The target is a protein annotated as containing a DNA primase/nucleoside triphosphatase C-terminal domain. Its binding site is mostly helical, with loops at the edges, and mixes hydrophobic and acidic side chains.

Target sequence: MTKVPLDEFLCECVDRSPDHDGLALEELYGLYVSWCVLRETEPASDRAFRAGLGEAKINPVRRGRCPGLAMTGSASADYIVHRELPLVAL

Starting binder, a 90-residue minibinder: SRRIEEMREALPGLGKEDILFAAIDIFREIRDMLRSGELSREEAMSLSQRMYNYIERQLYRKAGSGLPEALKVLRRIAEKYMELFERLAQ

Predicted structure:
């Protein structure tokens, strides 16, 4: 079972917002990792996660961003703090 | 300070996700007050603990699913900022 549970992650953590500039792949993976931490599950590798995004037709277009996606849910709050304060995560 | 008290007084009217984002703003304000010298490290730690306890109570008052996840995120937010405040002393 190497498939990323992408549908579940996207449903809980990502909103479709057509006017939004979107999310970079790095932001999507970081959010996914936060989501996994909150669920106490081991995240798949960045490579496996990106492969899953490609299968779901989620690809960067302009400026390396996947358009029309915005963060939502409690995992996004966790991601913002851990992106901002990474040095304390030892 | 009056800004933190205003943020605190606004919390009861927010949903769980908005409470988490407000918590981040409160801890950012405490960080800024520590940086400016308005708070000592000891004062920032004490205020952080009191804000954590208060915010936790506000989350418990909110109906709906997702409470365990929101509480975990709040704990992780508070831990990151309080670890930052302690490290700034070393």
């Amino acid at each position: 079972m190497t498939k990323v549970p992408l549908d579940e992650f996207l449903c809980e953590c990502v909103d479709r917002s057509p006017d939004h500039d979107g999310l970079a792949l790095e932001e999507l993976y970081g959010l996914y990792v936060s989501w996994c931490v909150l669920r106490e599950t081991e995240p798949a590798s960045d490579r496996a996660f990106r492969a899953g995004l490609g299968e779901a037709k989620i690809n960067p277009v302009r400026r390396g961003r996947c358009p029309g996606l915005a963060m939502t849910g409690s995992a996004s709050a966790d991601y913002i703090v851990h992106r901002e304060l990474p040095l304390v995560a030892l | 300070s009056r800004r933190i008290e205003e943020m605190r007084e606004a919390l009861p009217g927010l949903g769980k996700e908005d409470i988490l984002f407000a918590a981040i703003d409160i801890f950012r304000e405490i960080r800024d007050m520590l940086r400016s010298g308005e708070l000592s490290r000891e004062e920032a730690m004490s205020l952080s603990q009191r804000m954590y306890n208060y915010i936790e109570r506000q989350l418990y008052r909110k109906a709906g699913s997702g409470l365990p996840e929101a509480l975990k995120v709040l704990r992780r937010i508070a831990e990151k900022y309080m670890e930052l405040f302690e490290r700034l002393a070393q």

All structures and outcomes here are model predictions, not experimental results.

The binder meets the target with helix 2 (E17 to R31) and helix 4 (K72 to E83). Mutations are always in the binder, and target residues are marked as such. Each variant is made from, and compared with, the current lead, initially the starting binder.

Q: What does K72R do in helix 4?

A: Predicted affinity is lower. Lysine lies against target L38 and forms a salt bridge with target E40. Arginine keeps the charge but makes only a hydrogen bond to the target L38 backbone, probably a poor trade.

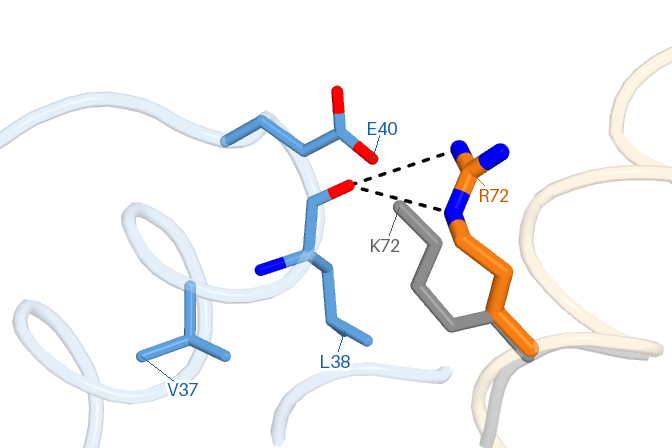
K72R near target V37, L38 and E40, with the old side chain gray, the new one orange and target residues blue. Here and below, any dashes link polar atoms that lie close in one sampled model; a bond that most other predictions lack is treated as absent in the text.

Q: How do I24Q and R28M fare in helix 2?

A: The variant ranks far worse and cannot be placed reliably on the target. I24 covered target A77 and V81, and R28 paired with target E84. Making a hydrophobic contact polar and removing a charge could each contribute.

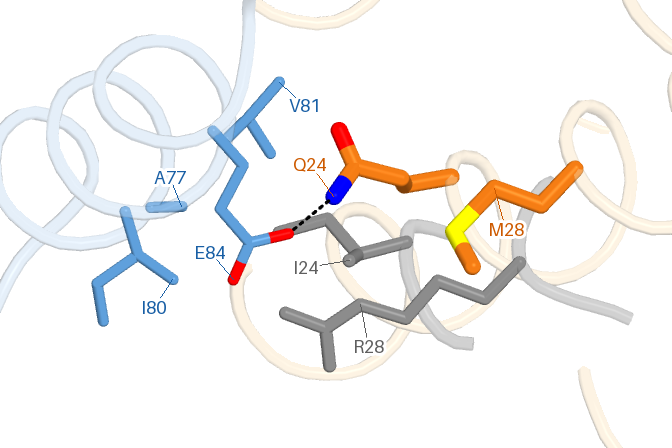
I24Q and R28M near target A77, I80, V81 and E84.

Q: What about Y81I in helix 4?

A: It brings a large predicted loss. Tyrosine touches target V81 and L85 and hydrogen-bonds to target E84; isoleucine keeps only the L85 contact. Binder R31 also loses its salt bridge to target E84, despite new contacts elsewhere. The smaller side chain may fill this space poorly.

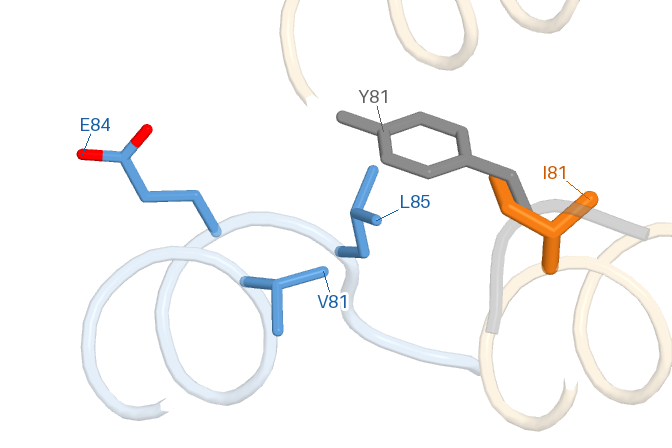
Y81I near target V81, E84 and L85.

Q: What follows from I24H with R28S?

A: The pair is predicted to impair binding. Histidine retains target V81 but not A77, and serine makes no lasting contact. Both salt bridges to target E84, from binder R28 and R31, disappear, a plausible part of the cost.

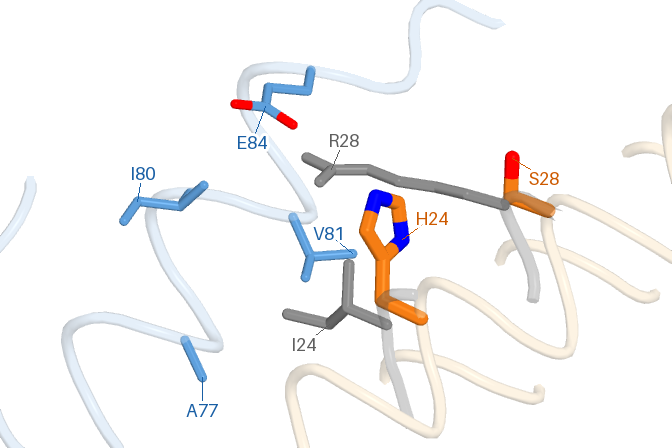
I24H and R28S near target A77, I80, V81 and E84.

Q: How does E17M with V73F compare?

A: Predicted affinity is much lower, with no dependable binding arrangement. E17 rested on target G73, while V73 nestled among target L38, S74, A77 and D78. A phenyl ring may crowd that space, though E17M could also be responsible.

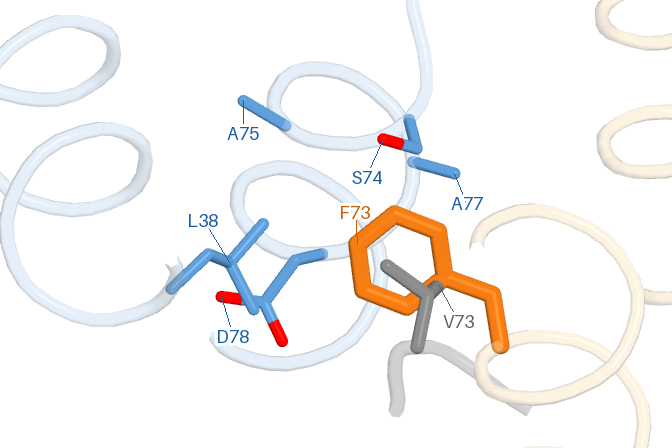
V73F near target L38, S74, A77 and D78.

Q: What happens with E69I in helix 4?

A: It gives a predicted gain and becomes the current lead. Glutamate only grazed target S74, whereas isoleucine settles against target L38, and binder K80 gains a hydrogen bond to the target L85 backbone. The added hydrophobic contact may help.

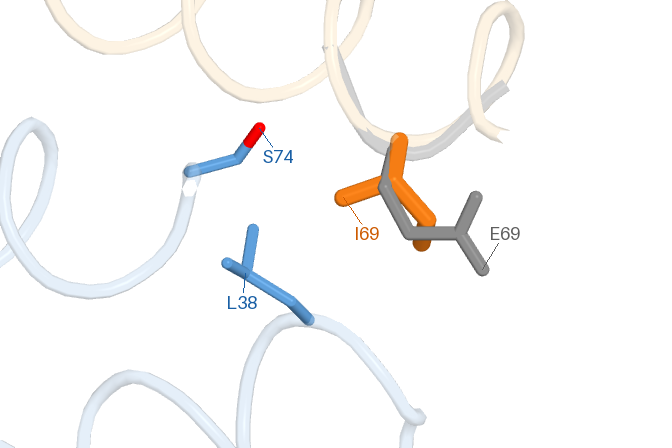
E69I near target L38 and S74.

Q: And I77M with K80S, also in helix 4?

A: This variant ranks better, and both mutations are carried forward. Methionine preserves isoleucine's contact with target V81. Serine gives up lysine's contacts with target V81 and L85, and hydrogen-bonds to target H82 instead of merely leaning on it. A short polar group may suit that histidine, but neither mutation is tested alone.

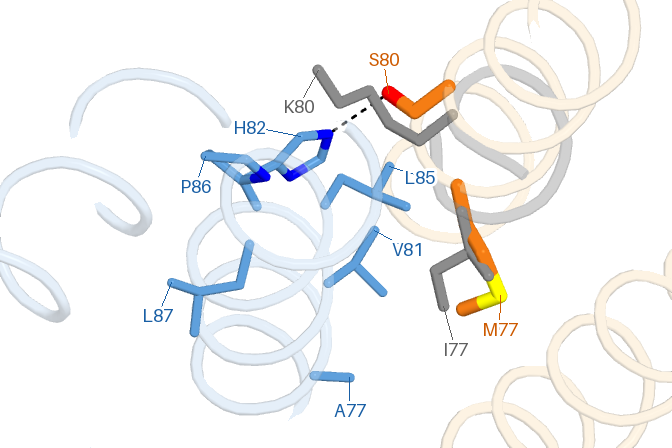
I77M and K80S near target V81, H82 and L85.

Q: What is the effect of Y54E with I69E?

A: Predicted affinity is about unchanged, so the current lead stays. Position 54, in helix 3, has no persistent target contact either way. The restored E69 loses target L38 and sits near the like charge of target E12. The contacts do not explain the tie, which cautions against treating I69 as essential.

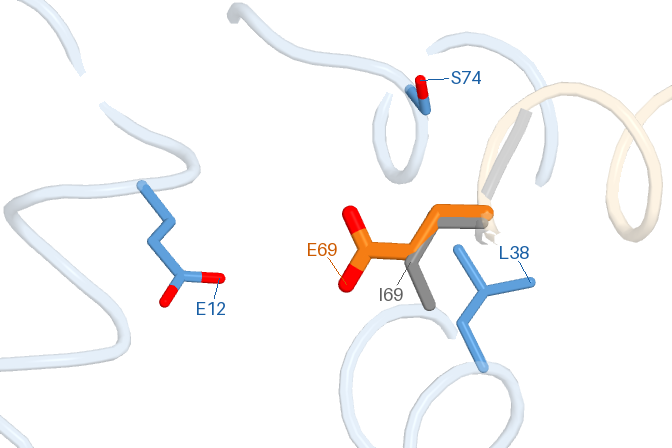
I69E near target E12, L38 and S74.

Q: How does Y81W fare?

A: It ranks level and is not kept. Tryptophan lies against target E84 and L85, without tyrosine's hydrogen bond or its contact with target V81. Taken with Y81I, this suggests a large aromatic ring matters more than the hydroxyl.

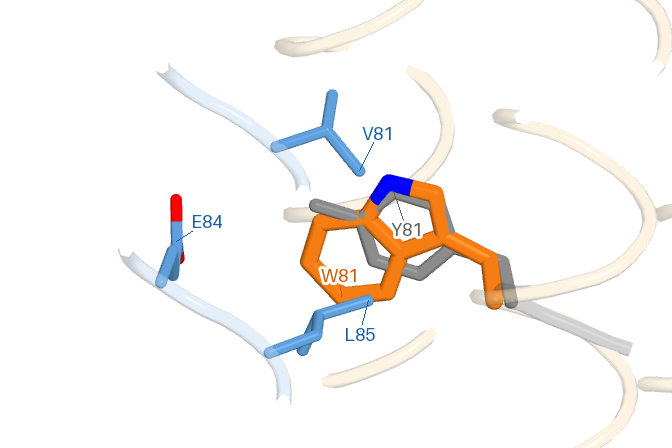
Y81W near target V81, E84 and L85.

Q: What about E17D with V73I?

A: There is no clear predicted change, and the current lead stands. Aspartate touches target S74 instead of G73. Isoleucine keeps target L38, S74 and D78 but loses A77, and binder L20 leaves target S74. These conservative swaps seem tolerable together.

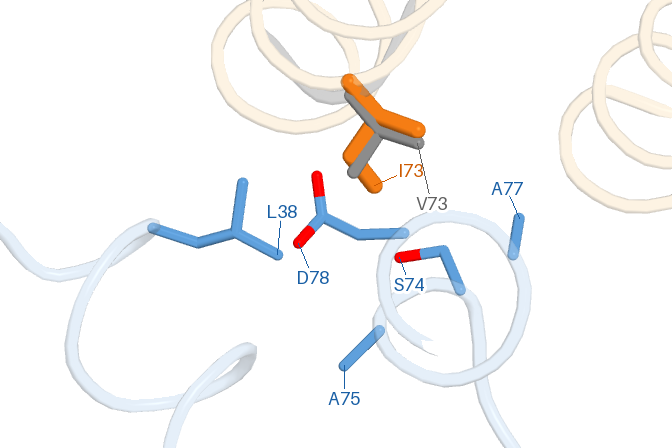
V73I near target L38, S74, A77 and D78.

Q: What do E17Q and K72V do?

A: The result is a predicted loss. Glutamine adds a hydrogen bond to the target G73 backbone. Valine, however, scarcely reaches target L38, forfeiting lysine's salt bridge to target E40 and its backbone hydrogen bonds to target V37 and L38. Those losses probably outweigh the new bond.

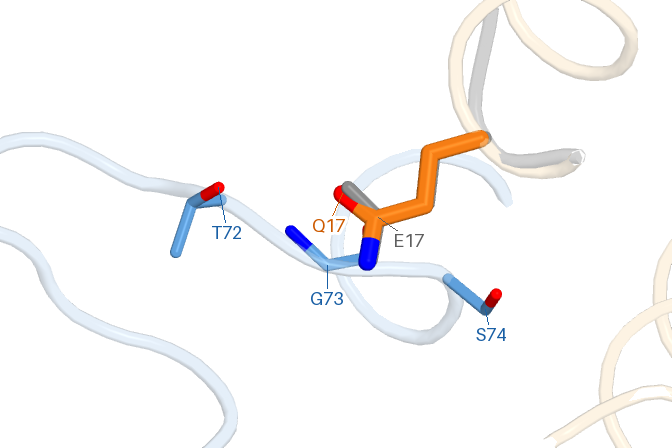
E17Q near target T72, G73 and S74.

Q: How does K72A with V73L compare?

A: It ranks much worse, and its position on the target is uncertain. Alanine cannot reproduce lysine's pairing with target E40, and leucine branches differently from valine in the space beside target L38 and S74. Either could be costly.

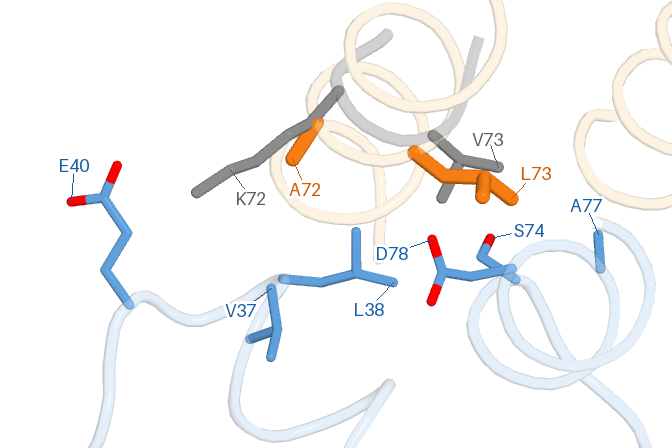
K72A and V73L near target L38, E40, S74 and D78.

Q: What comes of L20I with R28M in helix 2?

A: Predicted affinity falls. Position 20 leaves target S74 and only brushes A77, while methionine drops the salt bridge to target E84. Binder Y81 loses its hydrogen bond to that glutamate too, and binder F21 and I24 lose target I80. The disruption appears to spread beyond the mutated sites.

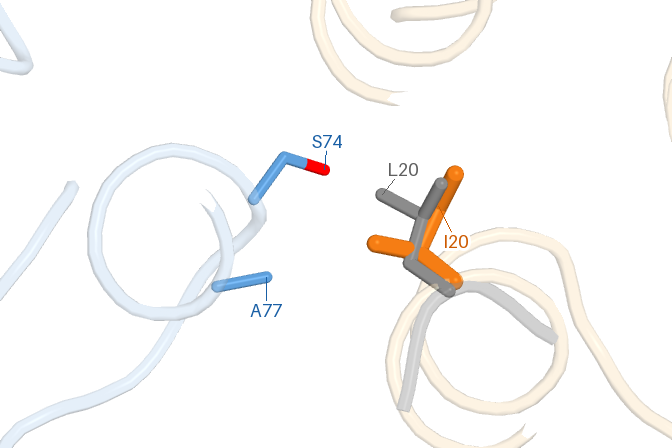
L20I near target S74 and A77.

Q: What does F21W do in helix 2?

A: The variant ranks about the same and is set aside. Tryptophan keeps phenylalanine's contacts with target A77 and I80 and adds S76, but binder I24 loses target I80. Gains and losses may cancel.

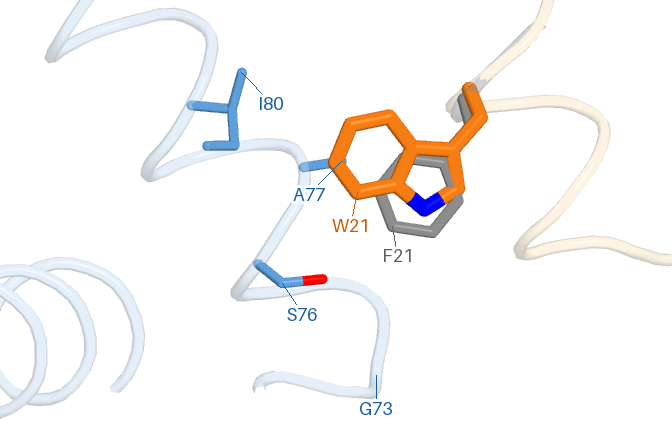
F21W near target S76, A77 and I80.

Q: And L20M with I24M?

A: Together they are predicted to impair binding. M24 retains target A77, I80 and V81, but M20 loses target S74 and hardly meets A77. Binder F21 also loses target I80. Hydrophobic character alone seems insufficient, though the blame cannot be divided.

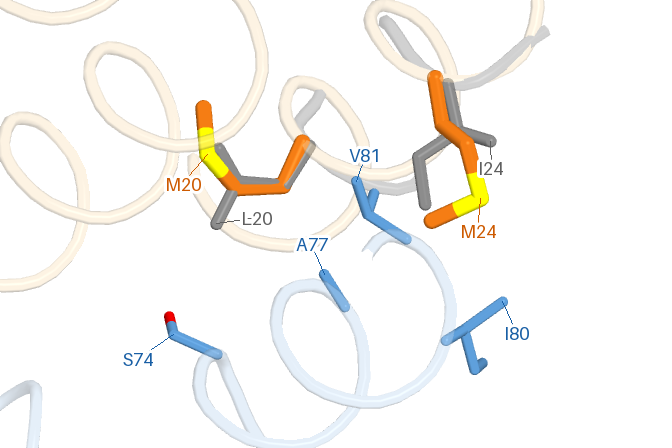
L20M and I24M near target S74, A77, I80 and V81.

Q: How does L20T fare by itself?

A: It ranks worse. The shorter, more polar threonine only skims target S74 and A77, and binder K72 loses a hydrogen bond to the target L38 backbone. Leucine's reach and shape probably fit better in this setting.

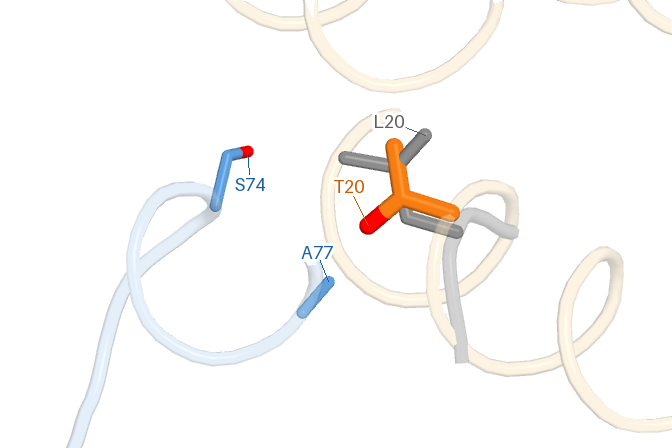
L20T near target S74 and A77.

Q: What happens with V73N and L84H in helix 4?

A: Predicted affinity is higher, and this becomes the current lead. Asparagine keeps target L38 and trades valine's other contacts for a hydrogen bond to the target S74 backbone. Position 84 shifts from target A89 to L85. Binder E17 now touches target S74 as L20 leaves it. Satisfying a backbone polar group may help, but the mutations share the credit.

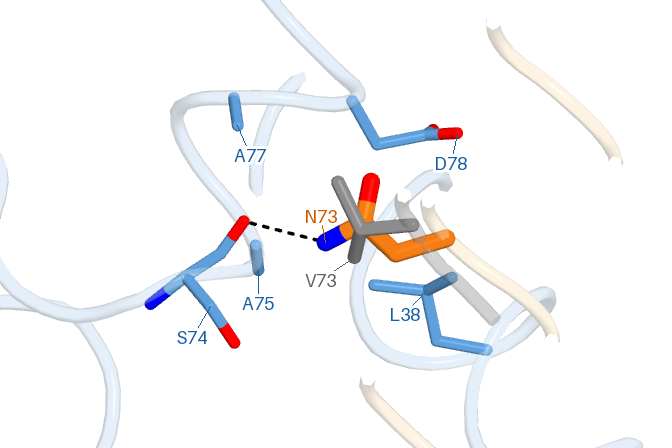
V73N near target L38, S74, A77 and D78.

Q: What about E83S in helix 4?

A: The ranking is essentially unchanged, and E83 stays. Glutamate only grazes target L87 and serine makes no consistent contact, so this edge position appears to contribute little.

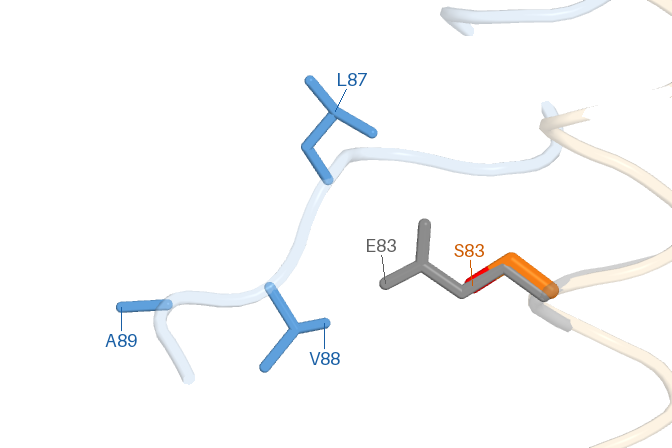
E83S near target L87, V88 and A89.

Q: What do R28N and I69T do?

A: They bring a large predicted loss, with no trustworthy placement on the target. R28 paired with target E84, while I69 only lightly met target L38, R39 and S74. Removing the arginine is the likelier cause, though it is not isolated.

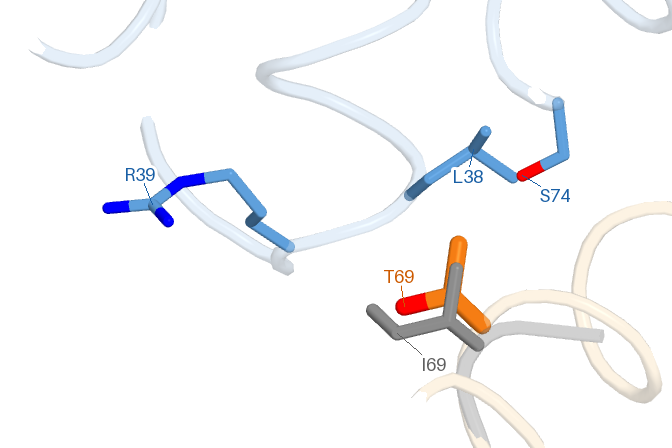
I69T near target L38, R39 and S74, with the variant laid onto the earlier design's pose.

The best design overall carries E69I, V73N, I77M, K80S and L84H. It ranks far better than the start, and its interface is predicted with confidence.

Final sequence: SRRIEEMREALPGLGKEDILFAAIDIFREIRDMLRSGELSREEAMSLSQRMYNYIERQLYRKAGSGLPIALKNLRRMAESYMEHFERLAQ

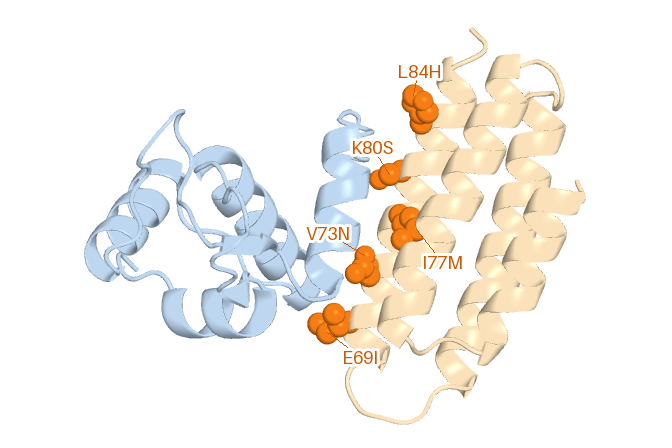
The final complex, with the target pale blue, the binder pale orange and side chains that differ from the start as orange spheres.

For this target, the predictions favor a hydrophobic center flanked by positive charges. Binder F21, I24 and M77 cover the patch formed by target A77, I80 and V81, and a large aromatic at binder position 81 meets target L85. Binder R28 and R31 pair with target E84, R76 with target D78, and K72 with target E40. They also favor small hydrogen-bonding residues, N73 facing the target S74 backbone and S80 facing target H82, along with H84 against target L85, although each arrived with a second mutation. Isoleucine at binder position 69 is favored less firmly.

The predictions argue against replacing binder L20, R28 or K72, since every variant that does so ranks worse, though most also carry another mutation. Swapping the ring at binder position 81 for isoleucine is strongly disfavored. Polar residues at binder position 24, and phenylalanine or leucine at 73, are also best avoided, on the evidence of paired mutations only.